A binder to this site on an SgcJ/EcaC family oxidoreductase, a bacterial protein, faced a mixed chemical problem. Loops rich in aromatic residues, glycine and proline lay beside strands bearing charged side chains, so nonpolar surface had to be covered without stranding polar groups. An antibody Fv was varied against this site by an automated procedure. Every structure and outcome was computed, and none has been confirmed by experiment.

Target sequence: MDLDSSIESIVSTIENGWNEKKGEKYAEAFTEDAEFISITGKYLSGKNEITEWHNDIFEGVYSNTMLKVTVERTRQITDEIASVDSHFEFLQKGGTYFAPGWVLSHAVLKNTNEGWKILQLNNTVPYEPSR

Starting antibody: VH: EVQLVESGGGLIQPGGSLRLSCAASGLDFSRYAFSWVRQAPGKGLEWVSVISPSGDTFYADSVKGRFTISRDNSKNTLYLQMNSLRAEDTAVYYCARAQWFRWSWGQGTLVTVSS VL: DIQMTQSPSSLSASVGDRVTITCQASQDISGVLNWYQQKPGKAPKLLIYDLLLPYTGVPSRFSGSGSGTDFTFTISSLQPEDIATYYCQQLYNSPLTFGQGTRLEIK

The predicted pose of the binder on its target:
């Protein structure tokens, strides 16, 4: 599967996993040894930790949110490594309010025998400097 | 630095219409959600409306069907179209950029609905 | 709609006093709450956000606490520049409602 088709599949997987509130579905987009850094700087190592952490947040403040992902930049670095920058928009479930903001997601992808998967994902909450 | 500047306020008769604008700078406008919040003279803050980066809109019950929030990403401008205005719509109207819980506010524009 | 009830509605205190303002939500909001300061003729200024964390550049005398439905905003030692009206706002579910406000004055 080429990079663009794999990116579309990855986006669909993480959107569906988030919107169904299923950490295991969300984590299908990741390699088994993937690394994840949350907006609060929490490290998650491996697909199991990524799954469990997302299931936990789906029981909390994110339980009423929907995710929309817009790919902003794609860079193929080698035949086996690429990066993708995406705008993660969070909306409130049930057609009420959007989630309060957006997250800039930087993903490093690895080409595997199952197609391209997320090897590393770092999330940032961008703010404009106050000074 | 994020700057939000509201305009378009003024005096209008009940039943009239008015369009507010909020010009934004110092940010990548298209990435953010924006809200309108109003404050009647001497009263507290009342949330009015919000528009998401993707264009989804939400309204307080008190303004549904009368007010329309919109955005023009090419002009970095947020709008509030207010129709069928009532005396109780008299307020200072603030625009606010929402980023999670961190909201940045404009200076406000006064709308007075009076005969 | 989630109703936010602040108390007291007004408060007089002396410079150096400890000031406490409370906000009660009509349902559990999972700590998803902001506190704002508003001076006359000015837009609201964010002081405390999400999980009761202070915003960057907010003086250390301002703090938030609470959980579930009951939330407290504290000024540990009141300063003359703290005269303002203070609001809580829940961001858990639409509409994103504010408390009715607490006016703080110096004795």
């Amino acid at each position: 599967m080429d990079l663009d088709s794999s990116i579309e599949s990855i986006v669909s997987t993480i959107e569906n996993g988030w919107n169904e509130k299923k950490g295991e579905k969300y984590a299908e987009a990741f390699t088994e040894d993937a690394e994840f850094i949350s907006i609060t700087g929490k490290y998650l190592s491996g697909k199991n930790e990524i799954t469990e952490w997302h299931n936990d947040i789906f029981e909390g403040v994110y339980s009423n949110t929907m995710l929309k992902v817009t790919v902003e930049r794609t860079r193929q670095i080698t035949d086996e490594i690429a990066s993708v920058d995406s705008h993660f928009e969070f909306l409130q479930k049930g057609g009420t309010y959007f989630a309060p903001g957006w997250v800039l997601s930087h993903a490093v992808l690895k080409n595997t025998n199952e197609g391209w998967k997320i090897l590393q994902l770092n999330n940032t909450v961008p703010y404009e400097p106050s000074r | 630095e994020v700057q939000l500047v509201e305009s378009g306020g003024g005096l209008i008769q009940p039943g009239g219409s008015l369009r507010l604008s909020c010009a934004a700078s110092g940010l990548d406008f298209s990435r953010y959600a924006f809200s309108w919040v109003r404050q009647a003279p001497g009263k507290g803050l009342e949330w009015v409306s919000v528009i998401s980066p993707s264009g989804d809109t939400f309204y307080a019950d008190s303004v549904k069907g009368r007010f329309t929030i919109s955005r023009d990403n090419s002009k970095n401008t947020l709008y509030l179209q207010m129709n069928s205005l009532r005396a109780e719509d008299t307020a200072v109207y603030y625009c606010a950029r929402a980023q999670w819980f961190r909201w940045s506010w404009g200076q406000g524009t006064l709308v007075t609905v009076s005969s | 709609d989630i109703q936010m009830t602040q108390s007291p509605s007004s408060l007089s205190a002396s410079v150096g006093d400890r000031v406490t303002i409370t906000c009660q939500a009509s349902q559990d909001i999972s700590g998803v709450l902001n506190w704002y300061q508003q001076k006359p003729g000015k837009a609201p200024k964010l002081l405390i956000y999400d999980l009761l964390l202070p915003y960057t550049g907010v003086p250390s005398r301002f703090s938030g606490s609470g959980s579930g439905t009951d939330f407290t905003f504290t000024i540990s030692s009141l300063q003359p520049e703290d005269i303002a009206t203070y609001y809580c706002q829940q961001l858990y579910n639409s509409p994103l409602t504010f408390g009715q406000g607490t006016r703080l004055e110096i004795k």

Residues are numbered sequentially along each chain, not by an antibody numbering scheme. Antibody residues are marked heavy or light, and all others belong to the target. Each variant was built on and compared with the parent sequence, meaning the best design up to that point.

In the starting model, heavy CDR-H1 met His87, Trp102 and Glu128, while CDR-H2 reached Lys68, Glu89 and Tyr97. CDR-H3 lay along the loop around Pro100, and the light chain touched Val61, Gln92 and Tyr97.

## Variant 1

In a word, the prediction for heavy Arg31→Val with heavy Pro53→Leu was worse. Heavy Arg31, in CDR-H1, had formed a salt bridge with Glu72 and contacted His87 and Trp102, but valine retained only Trp102. In CDR-H2, proline had rested against His87 and Glu89; leucine covered His87 and Trp102 and hydrogen-bonded to Glu89 through its backbone. The lost charge pair may have outweighed these gains.

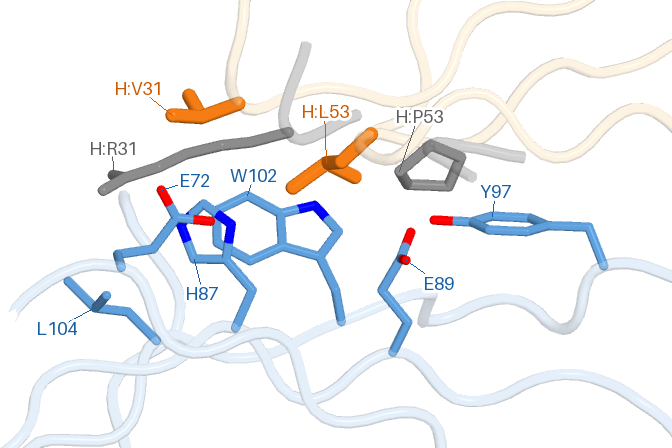
Heavy Arg31→Val and Pro53→Leu near target Glu72, His87, Glu89 and Trp102, with old side chains gray, new ones orange and target residues blue. These views use one predicted model apiece and draw its polar contacts as dashes; the text counts only contacts that most of the models share.

## Variant 2

As a variant of the parent sequence, heavy Pro53→Leu with light Asn93→Asp was a weaker predicted binder. The leucine made the same contacts as before. In CDR-L3, asparagine had only grazed the target, whereas aspartate met Gln92 and hydrogen-bonded to Thr96. Small contacts disappeared elsewhere, and placing a negative charge against an acidic target may have carried a cost.

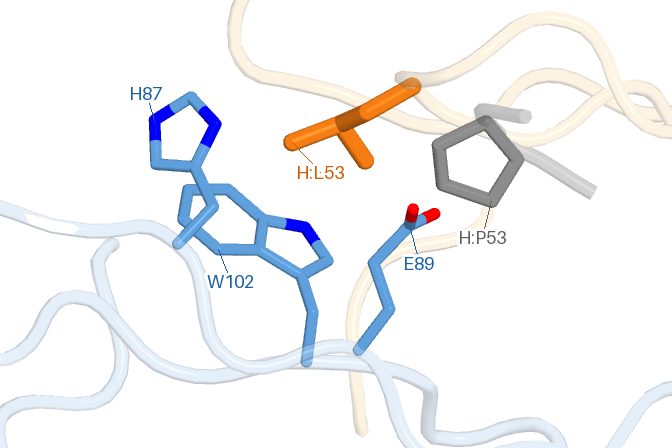
Heavy Pro53→Leu beside target His87, Glu89 and Trp102.

## Variant 3

Heavy Pro53→Leu with light Ser30→Tyr likely favored complex formation, according to the model. Serine in CDR-L1 had scarcely reached Val61, but the tyrosine ring lay across both Gly60 and Val61, and light Val32 and Tyr92 gained contacts nearby. The leucine again covered His87 and Trp102. Broader coverage of the Val61 loop was a plausible benefit, although neither change was tested alone. Both entered the parent sequence.

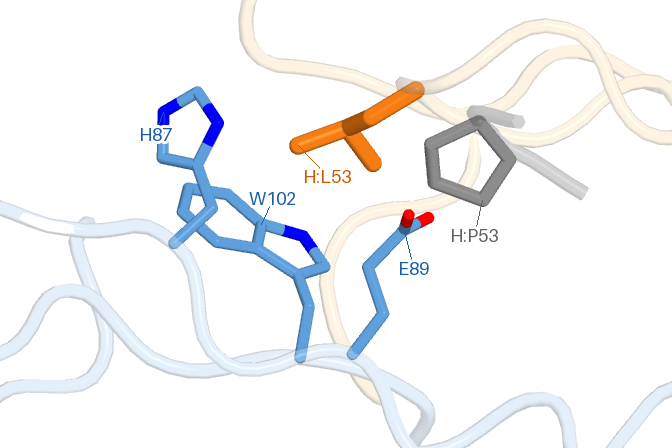
Heavy Pro53→Leu with target His87, Glu89 and Trp102.

## Variant 4

When heavy Gln99→Ser and light Asn93→Arg were modeled, the complex was greatly destabilized. In the parent sequence, the CDR-H3 glutamine hydrogen-bonded to the Pro126 backbone and touched Tyr127, while the asparagine now hydrogen-bonded to Thr96. The variant could not be placed reliably. Serine may have been too short, or arginine too bulky for the space beside Gln92 and Thr96.

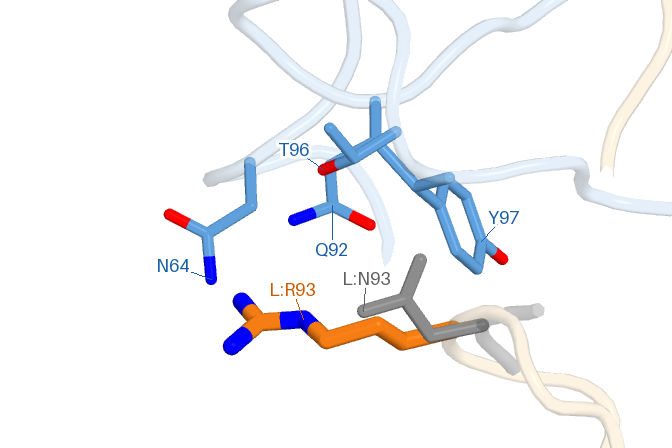
Light Asn93→Arg near target Asn64, Gln92, Thr96 and Tyr97.

## Variant 5

The predicted effect of light Leu91→Val can be put briefly: far worse. This CDR-L3 leucine had leaned on Ala99 and shared a main-chain hydrogen bond with it. With valine, no dependable binding geometry emerged. Valine is shorter and branches next to the backbone, so it may have disturbed both interactions at once.

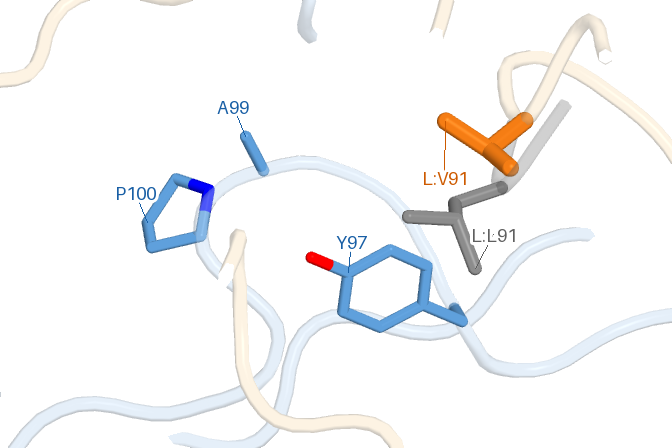
Light Leu91→Val near target Tyr97, Ala99 and Pro100.

## Variant 6

Relative to the parent sequence, heavy Arg31→His with light Ser94→Val was expected to bind more weakly. Histidine contacted His87 and Trp102 but gave up the Glu72 salt bridge. The CDR-L3 serine had held the Tyr97 backbone through both its hydroxyl and its main chain, whereas valine offered only nonpolar contact with Thr96 and Tyr97. Extra packing apparently failed to repay the polar interactions lost.

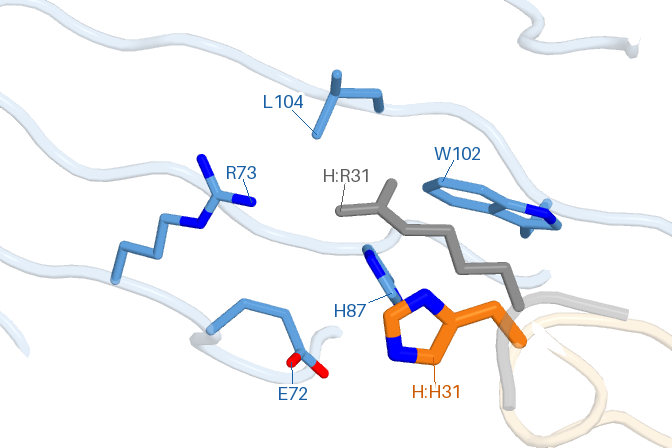
Heavy Arg31→His near target Glu72, His87 and Trp102.

## Variant 7

Heavy Leu53→Ile with light Tyr30→Phe was predicted to disfavor complex formation strongly. Isoleucine kept Trp102 and the backbone bond to Glu89 but no longer reached His87. Phenylalanine covered Gly60 and Val61 as tyrosine had, while heavy Phe101 and light Val32 both lost Pro100. Altered branching may have spoiled the fit, but these modest differences did not fully explain so large a decline.

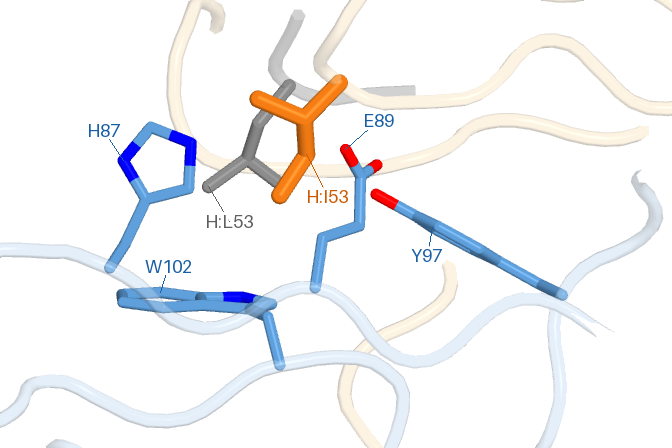
Heavy Leu53→Ile beside target His87, Glu89 and Trp102.

## Variant 8

Modeling heavy Ala33→Val with heavy Phe58→Val gave a less stable complex. The CDR-H1 valine made firmer contact with Tyr97 than alanine had. In CDR-H2, phenylalanine had spanned Gly95, Thr96 and Tyr97, and its replacement reached only the last two. Light Tyr92 also released Gln92. A small aliphatic group was perhaps a poor substitute for a broad ring against this loop.

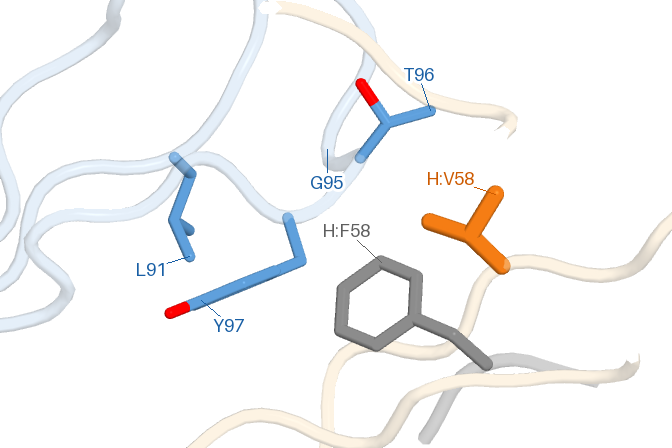
Heavy Phe58→Val near target Leu91, Gly95, Thr96 and Tyr97.

## Variant 9

The computed verdict on heavy Arg31→Trp with light Ser94→Met was much worse. No credible arrangement of the complex was found. Tryptophan could not reproduce the salt bridge to Glu72, and methionine lacked the hydroxyl that had bonded to the Tyr97 backbone. Either loss, or crowding by the new side chains, could have been responsible.

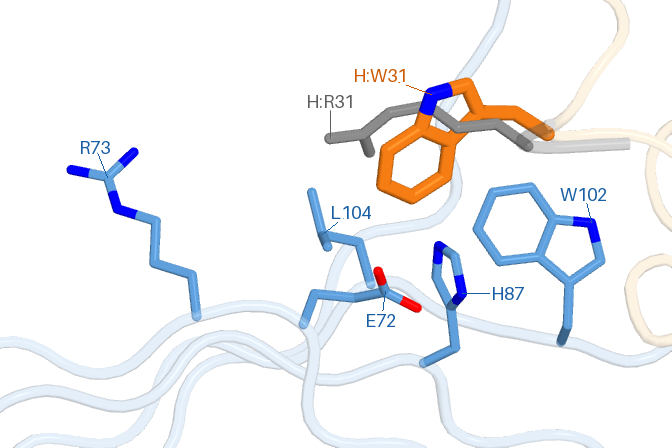
Heavy Arg31→Trp near target Glu72, His87, Trp102 and Leu104.

## Variant 10

Heavy Ser54→Asn with heavy Phe101→Arg made a far weaker predicted binder than the parent sequence. The CDR-H2 serine had hydrogen-bonded to both Lys68 and Glu89, but asparagine kept only Glu89. In CDR-H3, phenylalanine had rested on Pro100, which arginine merely brushed. A hydroxyl can both donate and accept within a small space, and aromatic faces pair well with proline, so both changes plausibly cost something.

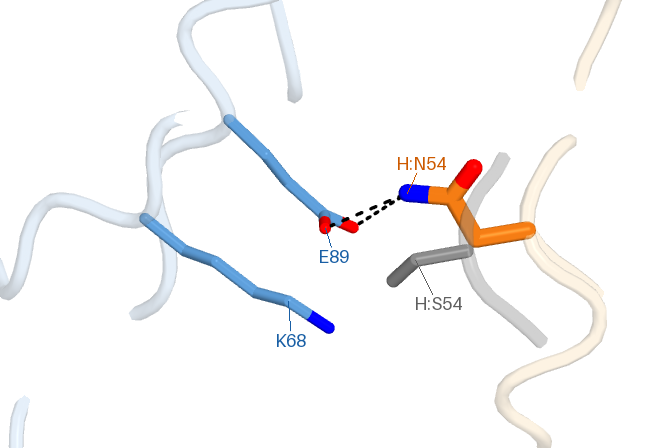
Heavy Ser54→Asn beside target Lys68 and Glu89.

## Variant 11

In the model, heavy Phe58→His with heavy Arg97→Leu strongly disfavored complex formation. The phenylalanine had covered Gly95 through Tyr97, and the arginine, at the base of CDR-H3, had paired with Glu128. The variant yielded no trustworthy placement. Histidine offered a smaller, more polar ring and leucine no charge, but their effects could not be separated.

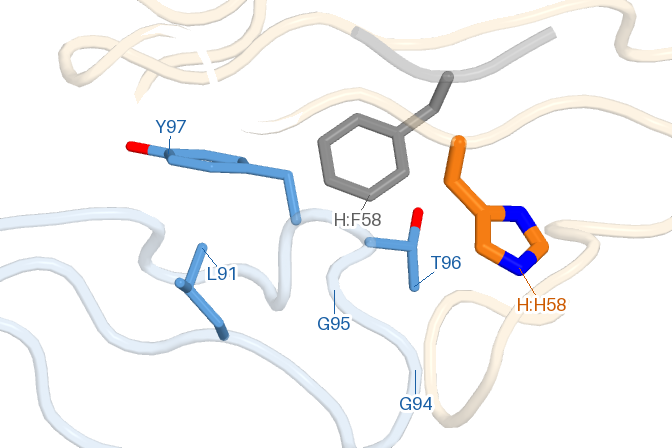
Heavy Phe58→His near target Leu91, Gly95, Thr96 and Tyr97.

## Variant 12

When heavy Ala33→Pro and light Ser94→Thr were modeled, the complex was stabilized. Alanine had hardly met Tyr97, whereas proline fitted against Tyr97, Pro100 and Gly101 and may have stiffened CDR-H1. Threonine preserved both of serine's hydrogen bonds to the Tyr97 backbone. Since valine, of similar shape, had lost them, the hydroxyl appeared to matter. The credit could not be divided, and both changes were carried forward.

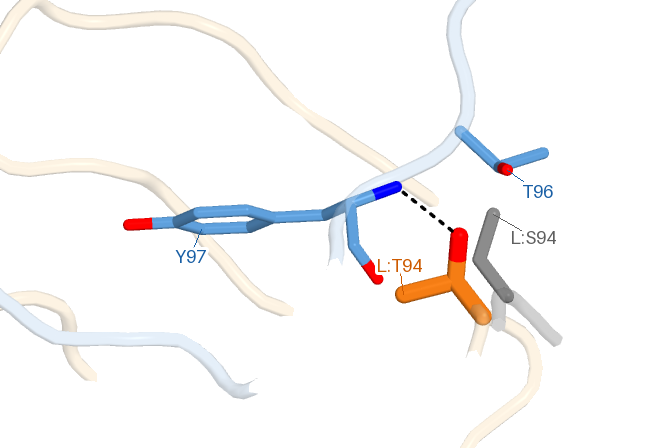
Light Ser94→Thr beside target Thr96 and Tyr97.

## Variant 13

Heavy Gly26→Leu with heavy Arg97→Ser was, by prediction, far worse. Both original residues only skimmed Glu128 in the current parent sequence, and neither replacement held a steady contact. The antibody shifted, parting heavy Val2 from Glu128, heavy Tyr32 from Trp102 and heavy Pro33 from Pro100. Direct contacts explained little; the glycine or arginine may instead have supported the loop conformations.

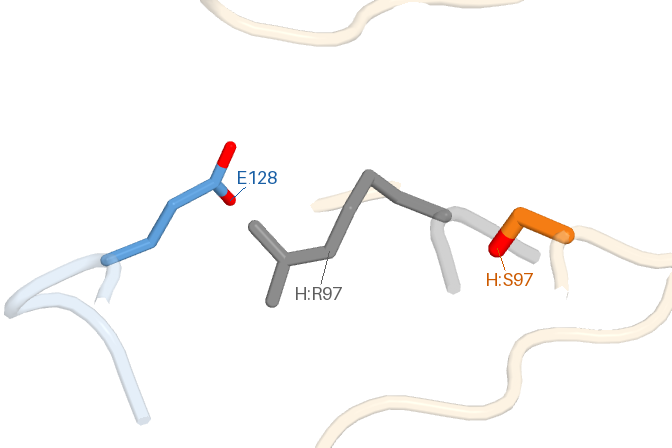
Heavy Arg97→Ser near target Glu128.

## Variant 14

Compared with the parent sequence, heavy Trp100→Tyr was a much weaker binder in the model. This CDR-H3 tryptophan had nestled among Tyr62, Phe90, Phe98, Ala99, Gly101, Val103 and Val125, with hydrogen bonds to the backbones of Pro100 and Trp102. Tyrosine touched only Pro100 and Val125 and made neither bond. The pocket seemed to require the size and ring NH of an indole, beyond aromatic character alone.

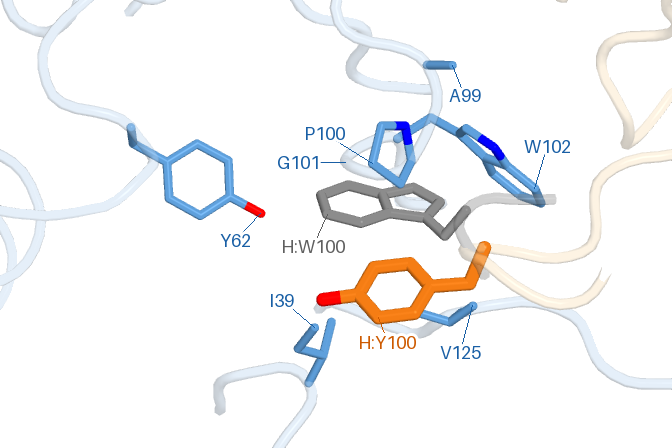
Heavy Trp100→Tyr among target Tyr62, Pro100, Trp102 and Val125.

## Variant 15

Heavy Ala98→Met was predicted to favor complex formation. In CDR-H3, alanine had lightly touched Pro100 and Gly101, and methionine lay just as loosely near Tyr97, Ala99 and Trp102, so its own contacts did not explain the gain. Heavy Arg31 moved from Trp102 to Leu104 and Pro126, and heavy Tyr32 also gained Pro126, suggesting that the neighboring loop had been reseated. The change joined the parent sequence.

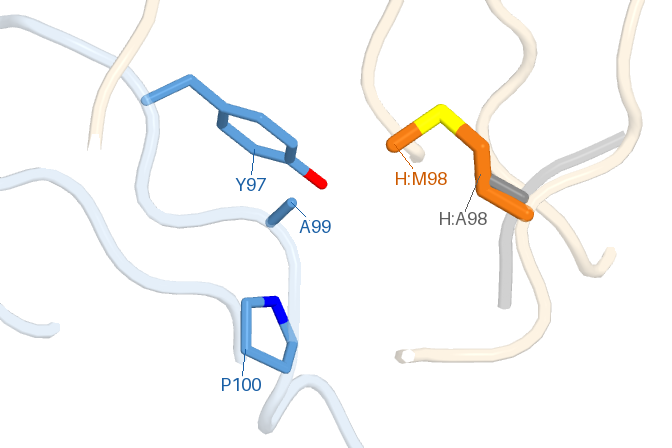
Heavy Ala98→Met near target Tyr97, Ala99 and Pro100.

## Variant 16

With heavy Gln99→Leu and light Tyr92→Phe, the modeled complex was essentially unaffected. Leucine exchanged the hydrogen bond to the Pro126 backbone for contact with Trp102, Pro126 and Glu128. The CDR-L3 phenylalanine lost tyrosine's bond to Asn64 but still met Val61, Gln92 and Phe98. Either both hydrogen bonds were dispensable or new packing offset their loss. The parent sequence was retained.

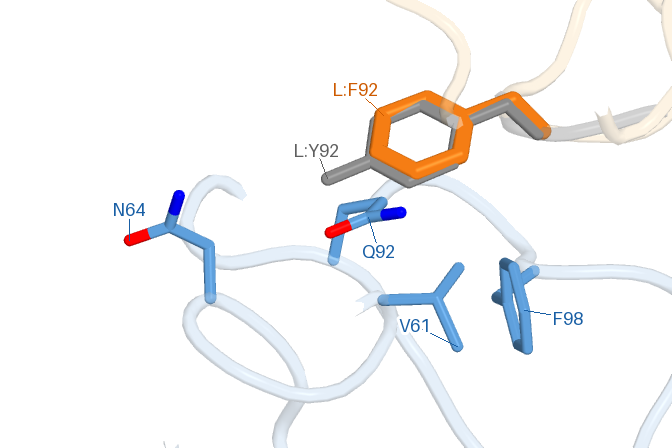
Light Tyr92→Phe among target Val61, Asn64, Gln92 and Phe98.

## Variant 17

For heavy Asp56→Asn with light Leu91→Ile, the prediction was far worse. Neutralizing the CDR-H2 aspartate removed its salt bridge to Lys68, and heavy Ser54 lost that lysine too. Isoleucine only grazed Ala99 and Pro100, without leucine's main-chain bond. This echoed the valine result and suggested that branching near the backbone was unsuitable there, although the lost charge may also have contributed.

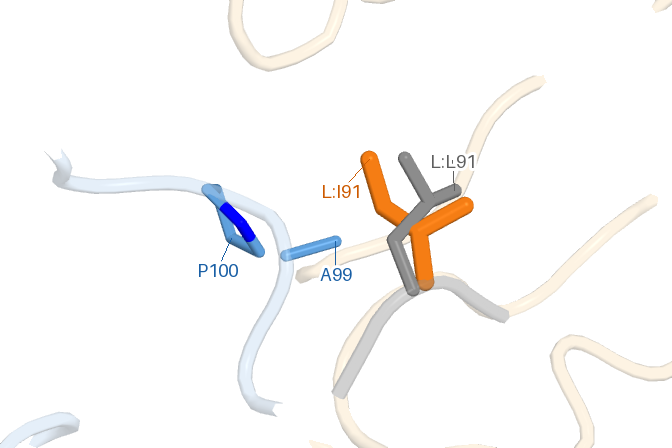
Light Leu91→Ile beside target Ala99 and Pro100.

## The resulting design

The best design was variant 15, which combined heavy Ala33→Pro, Pro53→Leu and Ala98→Met with light Ser30→Tyr and Ser94→Thr. It was predicted to bind far better than the starting antibody, with a confidently modeled interface.

Final antibody: VH: EVQLVESGGGLIQPGGSLRLSCAASGLDFSRYPFSWVRQAPGKGLEWVSVISLSGDTFYADSVKGRFTISRDNSKNTLYLQMNSLRAEDTAVYYCARMQWFRWSWGQGTLVTVSS VL: DIQMTQSPSSLSASVGDRVTITCQASQDIYGVLNWYQQKPGKAPKLLIYDLLLPYTGVPSRFSGSGSGTDFTFTISSLQPEDIATYYCQQLYNTPLTFGQGTRLEIK

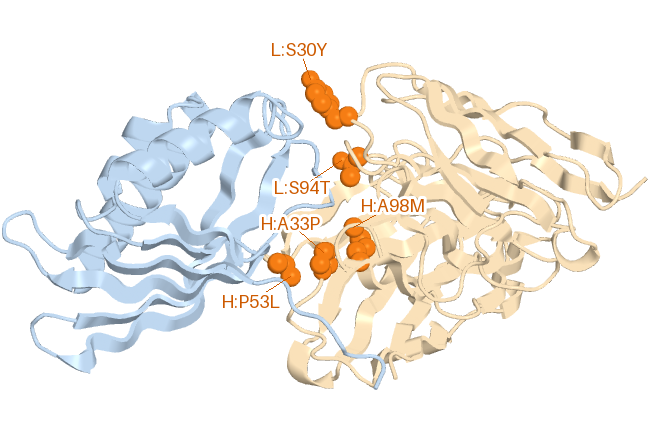
The final complex, with the target pale blue, the antibody pale orange and side chains that differ from the start as orange spheres.

## What the target required

The predictions favored a close fit to the target loop from Thr96 to Trp102. Single changes gave the clearest evidence, supporting tryptophan at heavy 100, leucine against Ala99 at light 91, and methionine, probably acting indirectly, at heavy 98.

Paired changes gave more tentative guidance. Nonpolar coverage came from heavy Leu53 at His87 and Trp102, heavy Phe58 at Tyr97, heavy Phe101 at Pro100, heavy Pro33 beside Trp102 and light Tyr30 at Val61. The favored polar groups were a small hydroxyl at light 94 for the Tyr97 backbone, heavy Ser54 and Asp56 for Lys68 and Glu89, and heavy Arg97 near Glu128. Heavy Arg31 was never replaced with benefit, although its Glu72 salt bridge was absent from the final model. Heavy 99 and light 92 jointly tolerated nonpolar residues of similar size.

The predictions argued against shrinking the aromatic anchors, exchanging either interface leucine at heavy 53 or light 91 for a β-branched residue, adding charge at light 93, and removing the polar partners of Lys68 or the Tyr97 backbone.